Side-chain changes in a minibinder against an HscB homolog

Target sequence: MLDFSKNYFELFDLPLGFTVDAKRLAERYRALQAVTHPDRFAVAAEDEKRLSLEASTQVNEAYRTLKDPLARAKYLLELHTGDPGTDSETSKDGAFLMEQMELRETLAEAQTSPNPRAAVATVLTHLAEQSVALDKELAGLFAAPSPASLDAARELVRKLQFLDKCRRDAEELDAAIEGHY

Starting binder sequence: MKKKKKKKKSKKDKEKKIKALKNFYNEFFNLLKEAVREDNYSDPEEYKEDIELVDKIEKKMIKRLKKKIKKLQ

Co-folded model of the target and the binder:
């Protein structure tokens, strides 16, 4: 029976921190789903069926949260501070915001570029590089949590949210260009 | 003859670029304004600081937009 008082890292028997072994996470997810899935309890008493559904739902939520770096970072902020932040927050770093404006400017100009798909691919590459850099920084900040490191992590989460929005816009544009082709 | 056709296409491409730039700057600023809506704040000092940042960015964006449009014309 799953212990609902465990945090998501404890649920999957993973070290608490930003860095997550994706293979181990997937293995633990499959193993937990195999023992909690409602089909396994089809002939069980009604209380057991309800508990198995609750457990399966929590396993799915925990997996979705730990699988995604942005969601994982927000979850870690919630664990350490009680406040995961909001999806509407943006960076307080003016230089970062200006740099992001320039990347989005490139996306806006992609339709009049000689090679629109190459222009979008360039933006996606830059976004991936920035995300990798922020992920490395987050791993360090969460490894030794303090009030100062958690404030810094919150700002990096705001940056990741901004990058995520730009990436989705770029992927939508790339799909639209391909569909016309 | 081919110069006339290229010149006409070039003018149309400039108009598309200017329109796209104006739409982009409006969308980007709306993104920033949505992040600093007053009803999202419980601390008035934090709201004030974020509004000042957004205002500073807007001024830079307007200056940059005017400069880019001038280069295209």
């Amino acid at each position: 029976m799953l212990d609902f008082s465990k945090n998501y890292f404890e649920l999957f028997d993973l070290p608490l921190g930003f860095t997550v072994d994706a293979k181990r996470l997937a293995e633990r997810y499959r193993a937990l789903q195999a023992v909690t899935h409602p089909d396994r309890f089809a002939v069980a008493a009604e209380d057991e069926k309800r508990l198995s559904l609750e457990a399966s739902t929590q396993v799915n939520e925990a997996y979705r949260t730990l699988k995604d770096p942005l969601a994982r970072a927000k979850y870690l902020l919630e664990l350490h501070t009680g406040d995961p932040g909001t999806d509407s927050e943006t960076s307080k770093d003016g230089a970062f915001l200006m740099e992001q404006m320039e990347l989005r400017e490139t996306l806006a100009e992609a339709q009049t570029s000689p090679n629109p798909r190459a222009a979008v691919a360039t933006v996606l590459t830059h976004l991936a590089e920035q995300s990798v850099a922020l992920d490395k920084e987050l791993a360090g900040l969460f490894a030794a949590p303090s009030p100062a490191s958690l404030d810094a992590a919150r700002e990096l989460v705001r940056k990741l949210q901004f990058l995520d929005k730009c990436r989705r816009d770029a992927e939508e544009l790339d799909a639209a260009i391909e569909g016309h082709y | 003859m081919k110069k006339k056709k290229k010149k006409k296409k070039s003018k149309k491409d400039k108009e598309k670029k200017i329109k796209a730039l104006k739409n982009f700057y409006n969308e980007f600023f709306n993104l920033l304004k949505e992040a600093v809506r007053e009803d999202n704040y419980s601390d008035p000092e934090e709201y004030k600081e974020d509004i000042e940042l957004v205002d500073k960015i807007e001024k830079k964006m307007i200056k940059r937009l005017k400069k880019k449009i001038k280069k295209l014309q």

The target is a homolog of the co-chaperone HscB from Chromatiaceae, possibly a single domain of it, and the binder is a 73-residue miniprotein that meets it with two helices. The site runs from a target loop carrying Thr90 and Lys92 along a helical stretch from Gly94 to Thr112. Target Leu97, Met98 and Met101 form a hydrophobic surface, with Phe162 nearby, while Glu105 and Glu109 make an acidic patch.

Nothing here comes from experiment: every structure and every verdict on binding is computed. Each mutant is made from, and compared with, the working design, meaning the best one so far. All mutations are in the binder.

1. The first mutant has asparagine in place of Leu21, a residue on the binder's first helix that only grazes target Glu105 and Glu109. Predicted affinity falls sharply. The mutant has no reliable modelled position on the target, and such light contacts do not explain so large a loss. Asparagine is polar and a poor helix former, so it may disturb the binder's own structure.

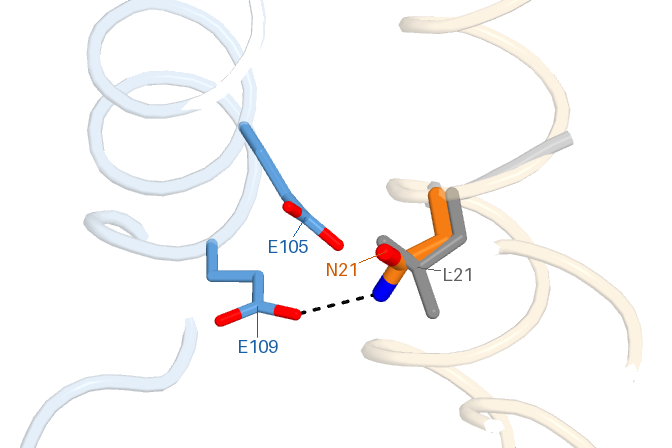
Asparagine in place of binder Leu21, with the old side chain gray, the new one orange, and target Glu105 and Glu109 blue. In every panel, a dashed line is a polar contact in that particular model; the discussion ignores those that don't recur across predictions.

2. Next comes leucine in place of Phe28, whose ring reaches from the first helix to target Gln100, Met101, Arg104 and Phe162. This is predicted to weaken binding greatly, and no dependable complex emerges. Leucine is still hydrophobic, which suggests that this spot needs the reach and flat face of an aromatic ring.

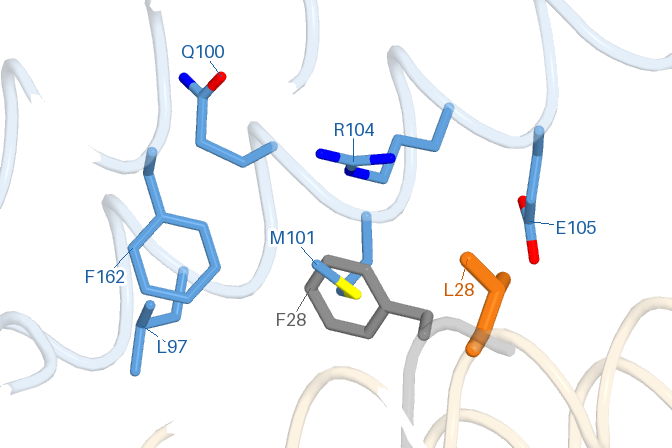
Leucine in place of binder Phe28, among target Leu97, Gln100, Met101, Arg104, Glu105 and Phe162.

3. This mutant pairs asparagine in place of Tyr25 with methionine in place of Leu32, both on the first helix. The tyrosine rests on target Met101 and Glu105 and hydrogen-bonds to the latter, while the leucine lies against target Leu97 and Phe162. The pair is predicted to be very harmful, leaving the new contacts uncertain. Asparagine is probably too short to do the tyrosine's job, and methionine is more flexible than leucine, but their effects cannot be separated.

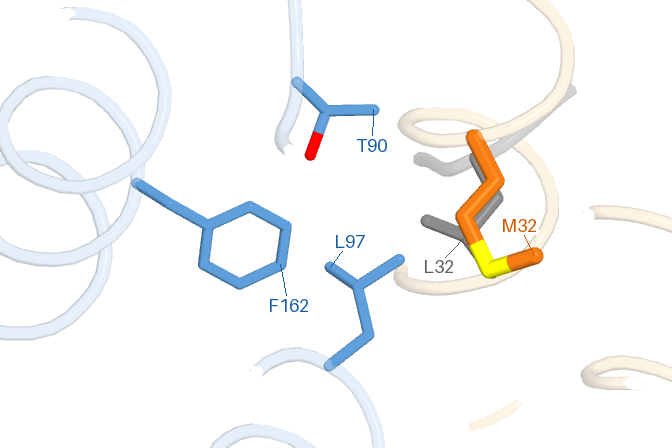
Methionine in place of binder Leu32, beside target Thr90, Leu97 and Phe162.

4. On the second helix, asparagine goes in place of Asp50, which forms a salt bridge with target Lys92. The mutation is predicted to impair binding, and the bound arrangement is unclear. Because asparagine keeps roughly the same shape, the missing negative charge is the likely cause.

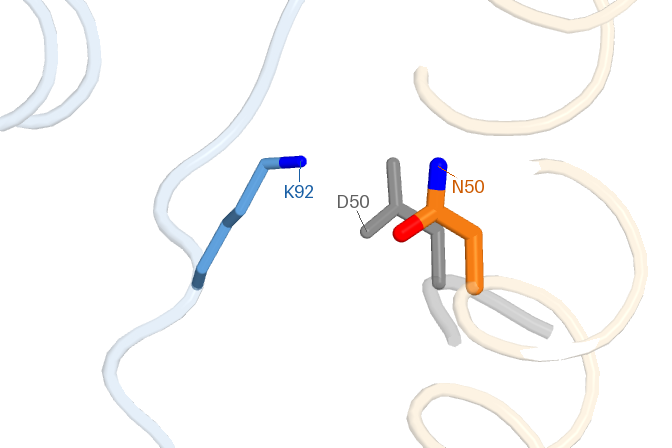
Asparagine in place of binder Asp50, overlaid on the earlier design's pose near target Lys92.

5. Alanine is tried in place of Ile57, which sits on the second helix against target Gly94, Leu97 and Met98. Predicted affinity falls a long way, with no convincing placement of the binder. A lone methyl group probably leaves a gap over this surface, where the target's glycine has no side chain to fill it.

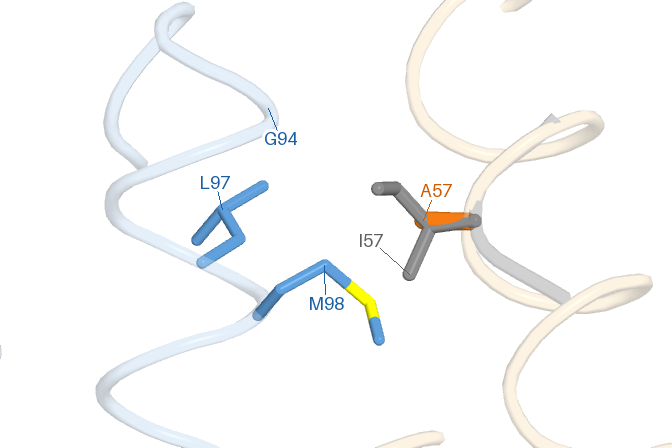
Alanine in place of binder Ile57, facing target Gly94, Leu97 and Met98.

6. Here asparagine in place of Lys2 accompanies tyrosine in place of Phe28. The lysine is in a loop with no lasting target contact, and the phenylalanine touches target Gln100, Met101, Arg104 and Phe162. The combination is predicted to improve binding, and both mutations enter the working design. Binder Tyr28 keeps the ring's contacts and adds a hydrogen bond to the backbone of target Leu97. That is a plausible source of the gain, although neither mutation is tested alone.

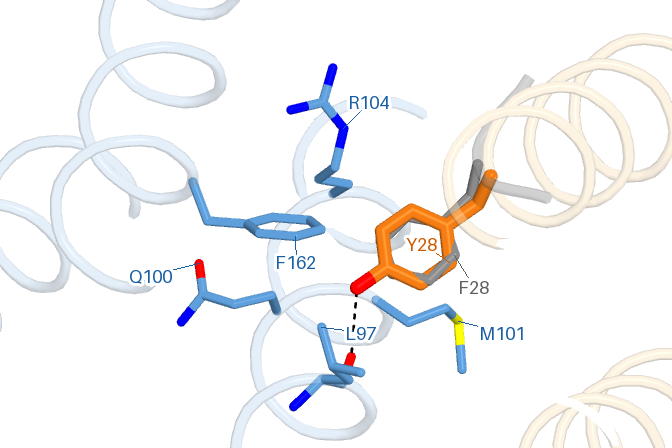
Tyrosine in place of binder Phe28, surrounded by target Leu97, Gln100, Met101, Arg104 and Phe162.

7. The second helix receives leucine in place of Met61 and asparagine in place of Lys68. The methionine contacts target Met101, and the lysine forms salt bridges with target Glu105 and Glu109. Together the mutations are predicted to be strongly deleterious, and the modelled complex is too uncertain to read. Lost charge pairing, a poorer fit of the branched leucine, or both could be responsible.

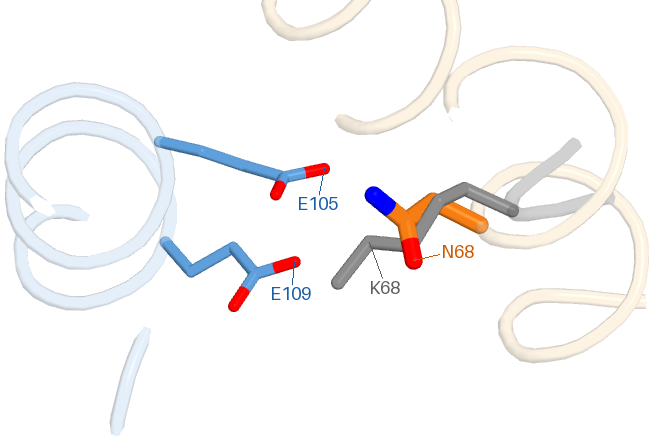
Asparagine in place of binder Lys68, overlaid on the earlier design's pose by target Glu105 and Glu109.

8. Back on the first helix, glutamate goes in place of Phe24 and aspartate in place of Leu32. In the working design the phenylalanine lies over target Arg104, Glu105 and Ala108, and the leucine meets target Leu97 and Phe162. This is predicted to impair binding severely, with no trustworthy structure to inspect. Burying aspartate against hydrophobic residues is probably costly, and the glutamate may be repelled by target Glu105, though the blame cannot be divided.

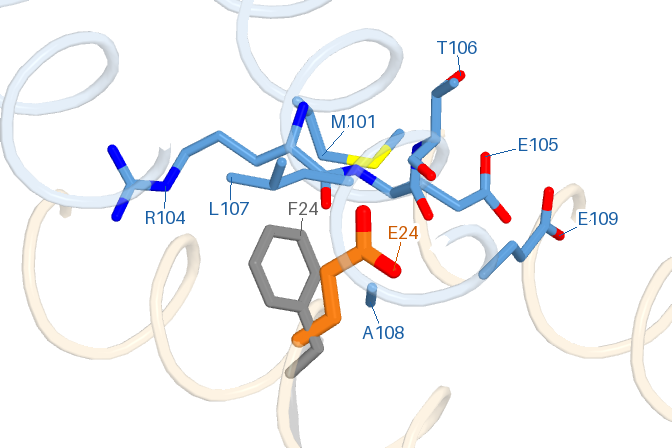
Glutamate in place of binder Phe24, overlaid on the earlier design's pose near target residues including Arg104, Glu105 and Ala108.

9. This mutant carries tyrosine in place of Arg64, a second-helix residue now making salt bridges with target Glu102 and Glu105. Predicted affinity falls steeply, and the binder's position is left in doubt. The likely reason is that a neutral, rigid ring cannot replace a flexible positive side chain between acidic partners.

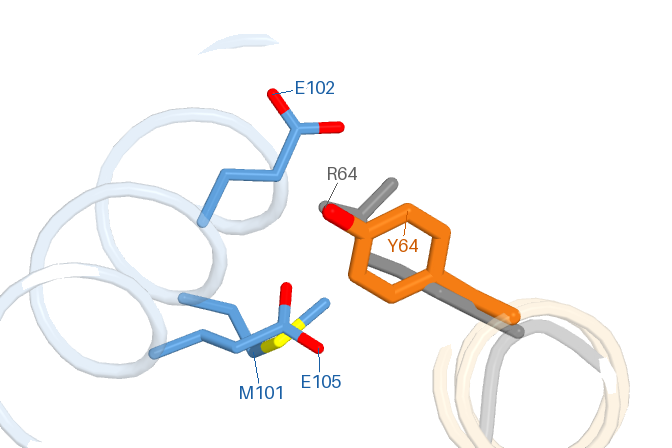
Tyrosine in place of binder Arg64, overlaid on the earlier design's pose with target Met101, Glu102 and Glu105.

10. Tyrosine in place of Leu53 is combined with valine in place of Met61. From the second helix, the leucine leans on target Lys92 and the methionine on target Met101. The result is predicted to be very harmful, and no clear binding mode remains. Tyrosine might crowd the target loop while valine offers less reach, but this mutant alone cannot say which matters more.

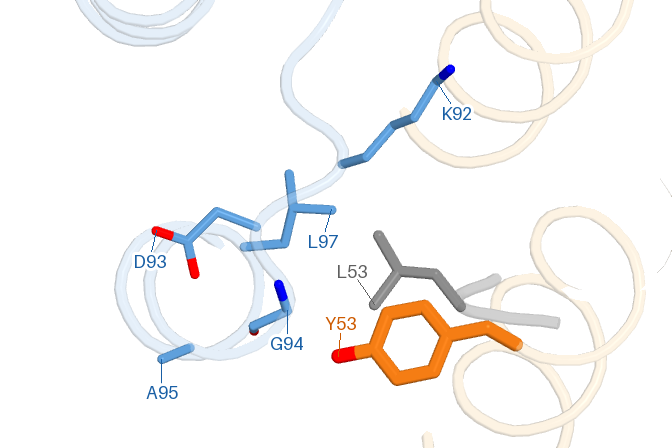
Tyrosine in place of binder Leu53, next to target Lys92, Asp93, Gly94, Ala95 and Leu97.

11. A single mutation puts tyrosine in place of Met61, the neighbor of target Met101. It is predicted to weaken binding greatly. The new contacts cannot be established, but a bulky ring may not fit a space to which a slender methionine can adapt.

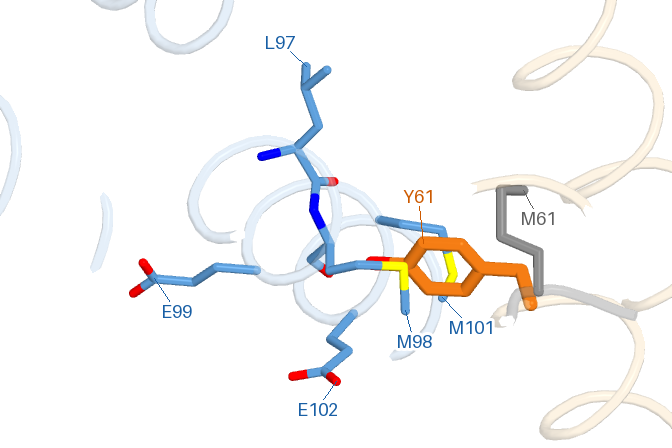
Tyrosine in place of binder Met61, overlaid on the earlier design's pose near target Leu97, Met98, Glu99, Met101 and Glu102.

12. Tyrosine is also tried in place of Ile57, which in the working design rests on target Leu97. This is predicted to be highly deleterious and yields no credible complex. Taken with the alanine in mutant 5, it suggests a space sized for a medium aliphatic side chain, which alanine underfills and tyrosine overfills.

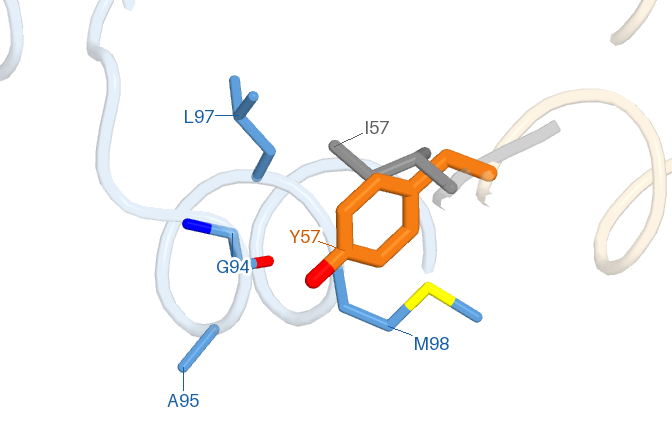
Tyrosine in place of binder Ile57, opposite target Gly94, Ala95, Leu97 and Met98.

13. Lysine goes in place of Asn23, a first-helix residue with no consistent contact with the target. Predicted affinity rises, and the mutation joins the working design. The lysine makes no stable target contact either, but elsewhere binder Ala35 now touches target Glu89, and binder Tyr41 touches target Ser88. The contacts do not show how these changes are linked. Lysine favors a helix more than asparagine does, so the effect may be indirect.

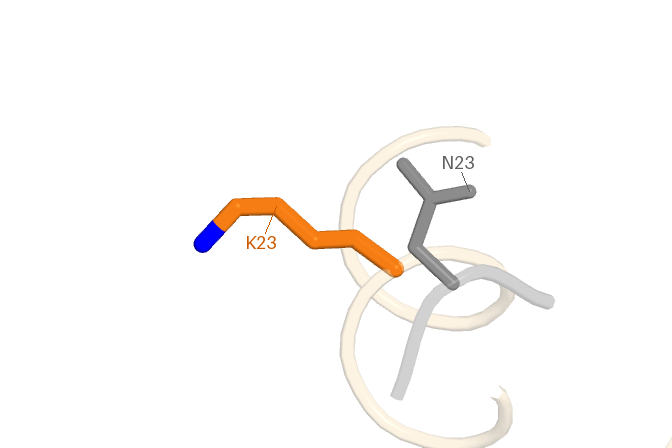
Lysine in place of binder Asn23, with no target residue close enough to draw.

14. This mutant has phenylalanine in place of Leu53 and arginine in place of Met61. The leucine currently contacts target Lys92 and Leu97, and the methionine target Met101. The pair is predicted to impair binding badly, leaving the interface unresolved. Extra bulk by the target loop and a charge against the target's methionine are both plausible causes, and neither is isolated.

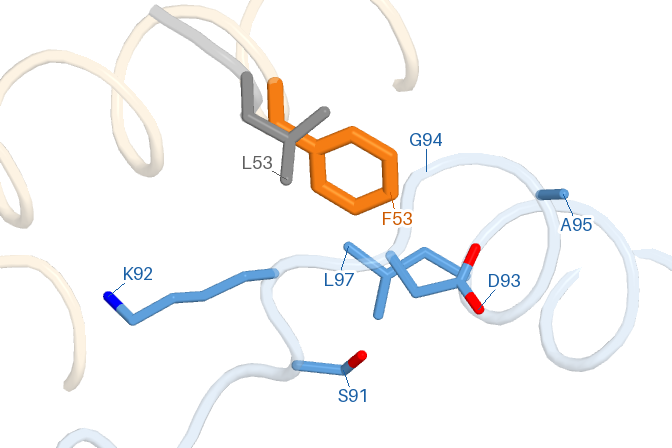
Phenylalanine in place of binder Leu53, overlaid on the earlier design's pose near target residues including Lys92, Gly94 and Leu97.

15. Valine in place of Met61 now appears alone, again changing the residue that meets target Met101. It is predicted to weaken binding. The valine still touches Met101, but binder Lys16, Leu21 and Tyr25 lose their packing against target Thr112, Glu105 and Met101, respectively. The short, branched side chain may shift how the helices sit on the target. The loss is milder than in mutant 10, hinting that binder Tyr53 added harm there, although the working design has since changed.

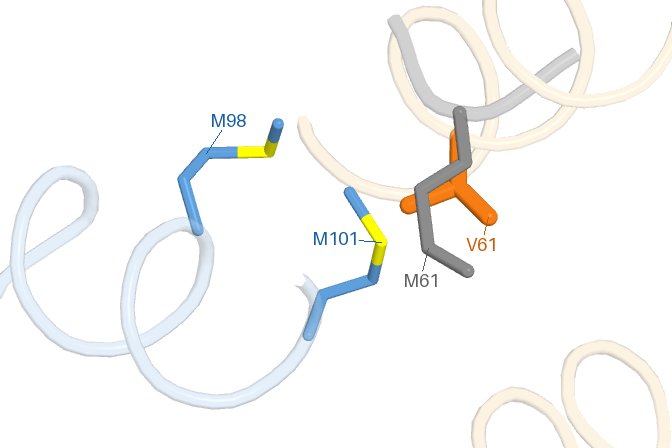
Valine in place of binder Met61, beside target Met98 and Met101.

16. Alanine goes in place of Phe24, whose ring now covers target Met101, Arg104, Glu105 and Ala108. The mutation is predicted to be beneficial and is kept. Alanine only brushes target Met101, Arg104 and Ala108, while binder Arg64 trades packing against target Met101 for packing against Glu105. The contacts alone do not explain the gain. Perhaps the ring is a little crowded here, or alanine steadies the helix. Since the ring is dispensable, the loss in mutant 8 more likely reflects the added charges or the removal of binder Leu32.

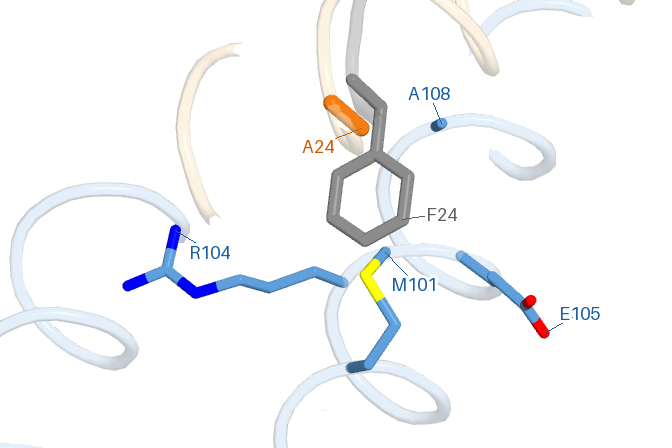
Alanine in place of binder Phe24, facing target Met101, Arg104, Glu105 and Ala108.

The best design overall is mutant 16, which carries asparagine in place of Lys2, lysine in place of Asn23, alanine in place of Phe24 and tyrosine in place of Phe28. Together these are predicted to strengthen binding greatly over the start, and the interface is modelled with confidence.

Final binder sequence: MNKKKKKKKSKKDKEKKIKALKKAYNEYFNLLKEAVREDNYSDPEEYKEDIELVDKIEKKMIKRLKKKIKKLQ

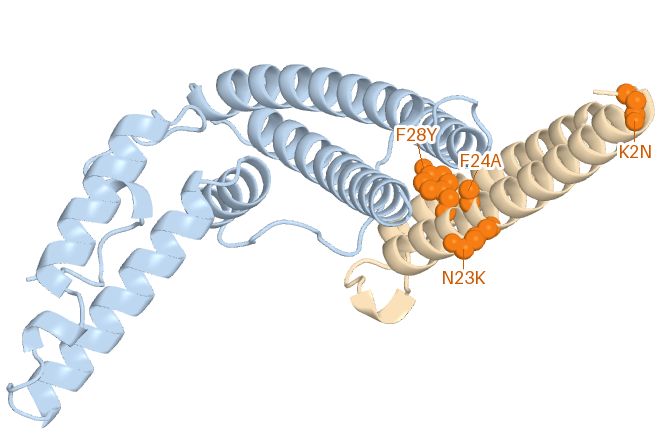
The whole final complex, with the target pale blue, the binder pale orange, and side chains that differ from the start as orange spheres.

For this target, the predictions favor a closely fitted hydrophobic center with complementary charges on either side. At binder position 28 they favor an aromatic ring, with tyrosine able to hydrogen-bond to the backbone of target Leu97. They favor a medium aliphatic residue such as isoleucine at 57, and a flexible methionine at 61 against target Met98 and Met101. Binder Tyr25, Leu32 and Leu53 complete this surface and look worth keeping, although they are changed only in paired mutations. On the flanks, the preference is for a negative charge at binder position 50, facing target Lys92, and a positive charge at 64, and probably 68, facing the target's glutamates.

Binder positions with little or no target contact matter too: the predictions favor leucine at 21, lysine at 23 and a small alanine at 24, all good helix formers. They argue against shrinking binder residues 28, 57 or 61, putting tyrosine at 57 or 61, and removing the charge at 50 or 64. Less certainly, they also disfavor aromatic rings at 53 and charged side chains at 32 or 61, where the target offers a hydrophobic surface.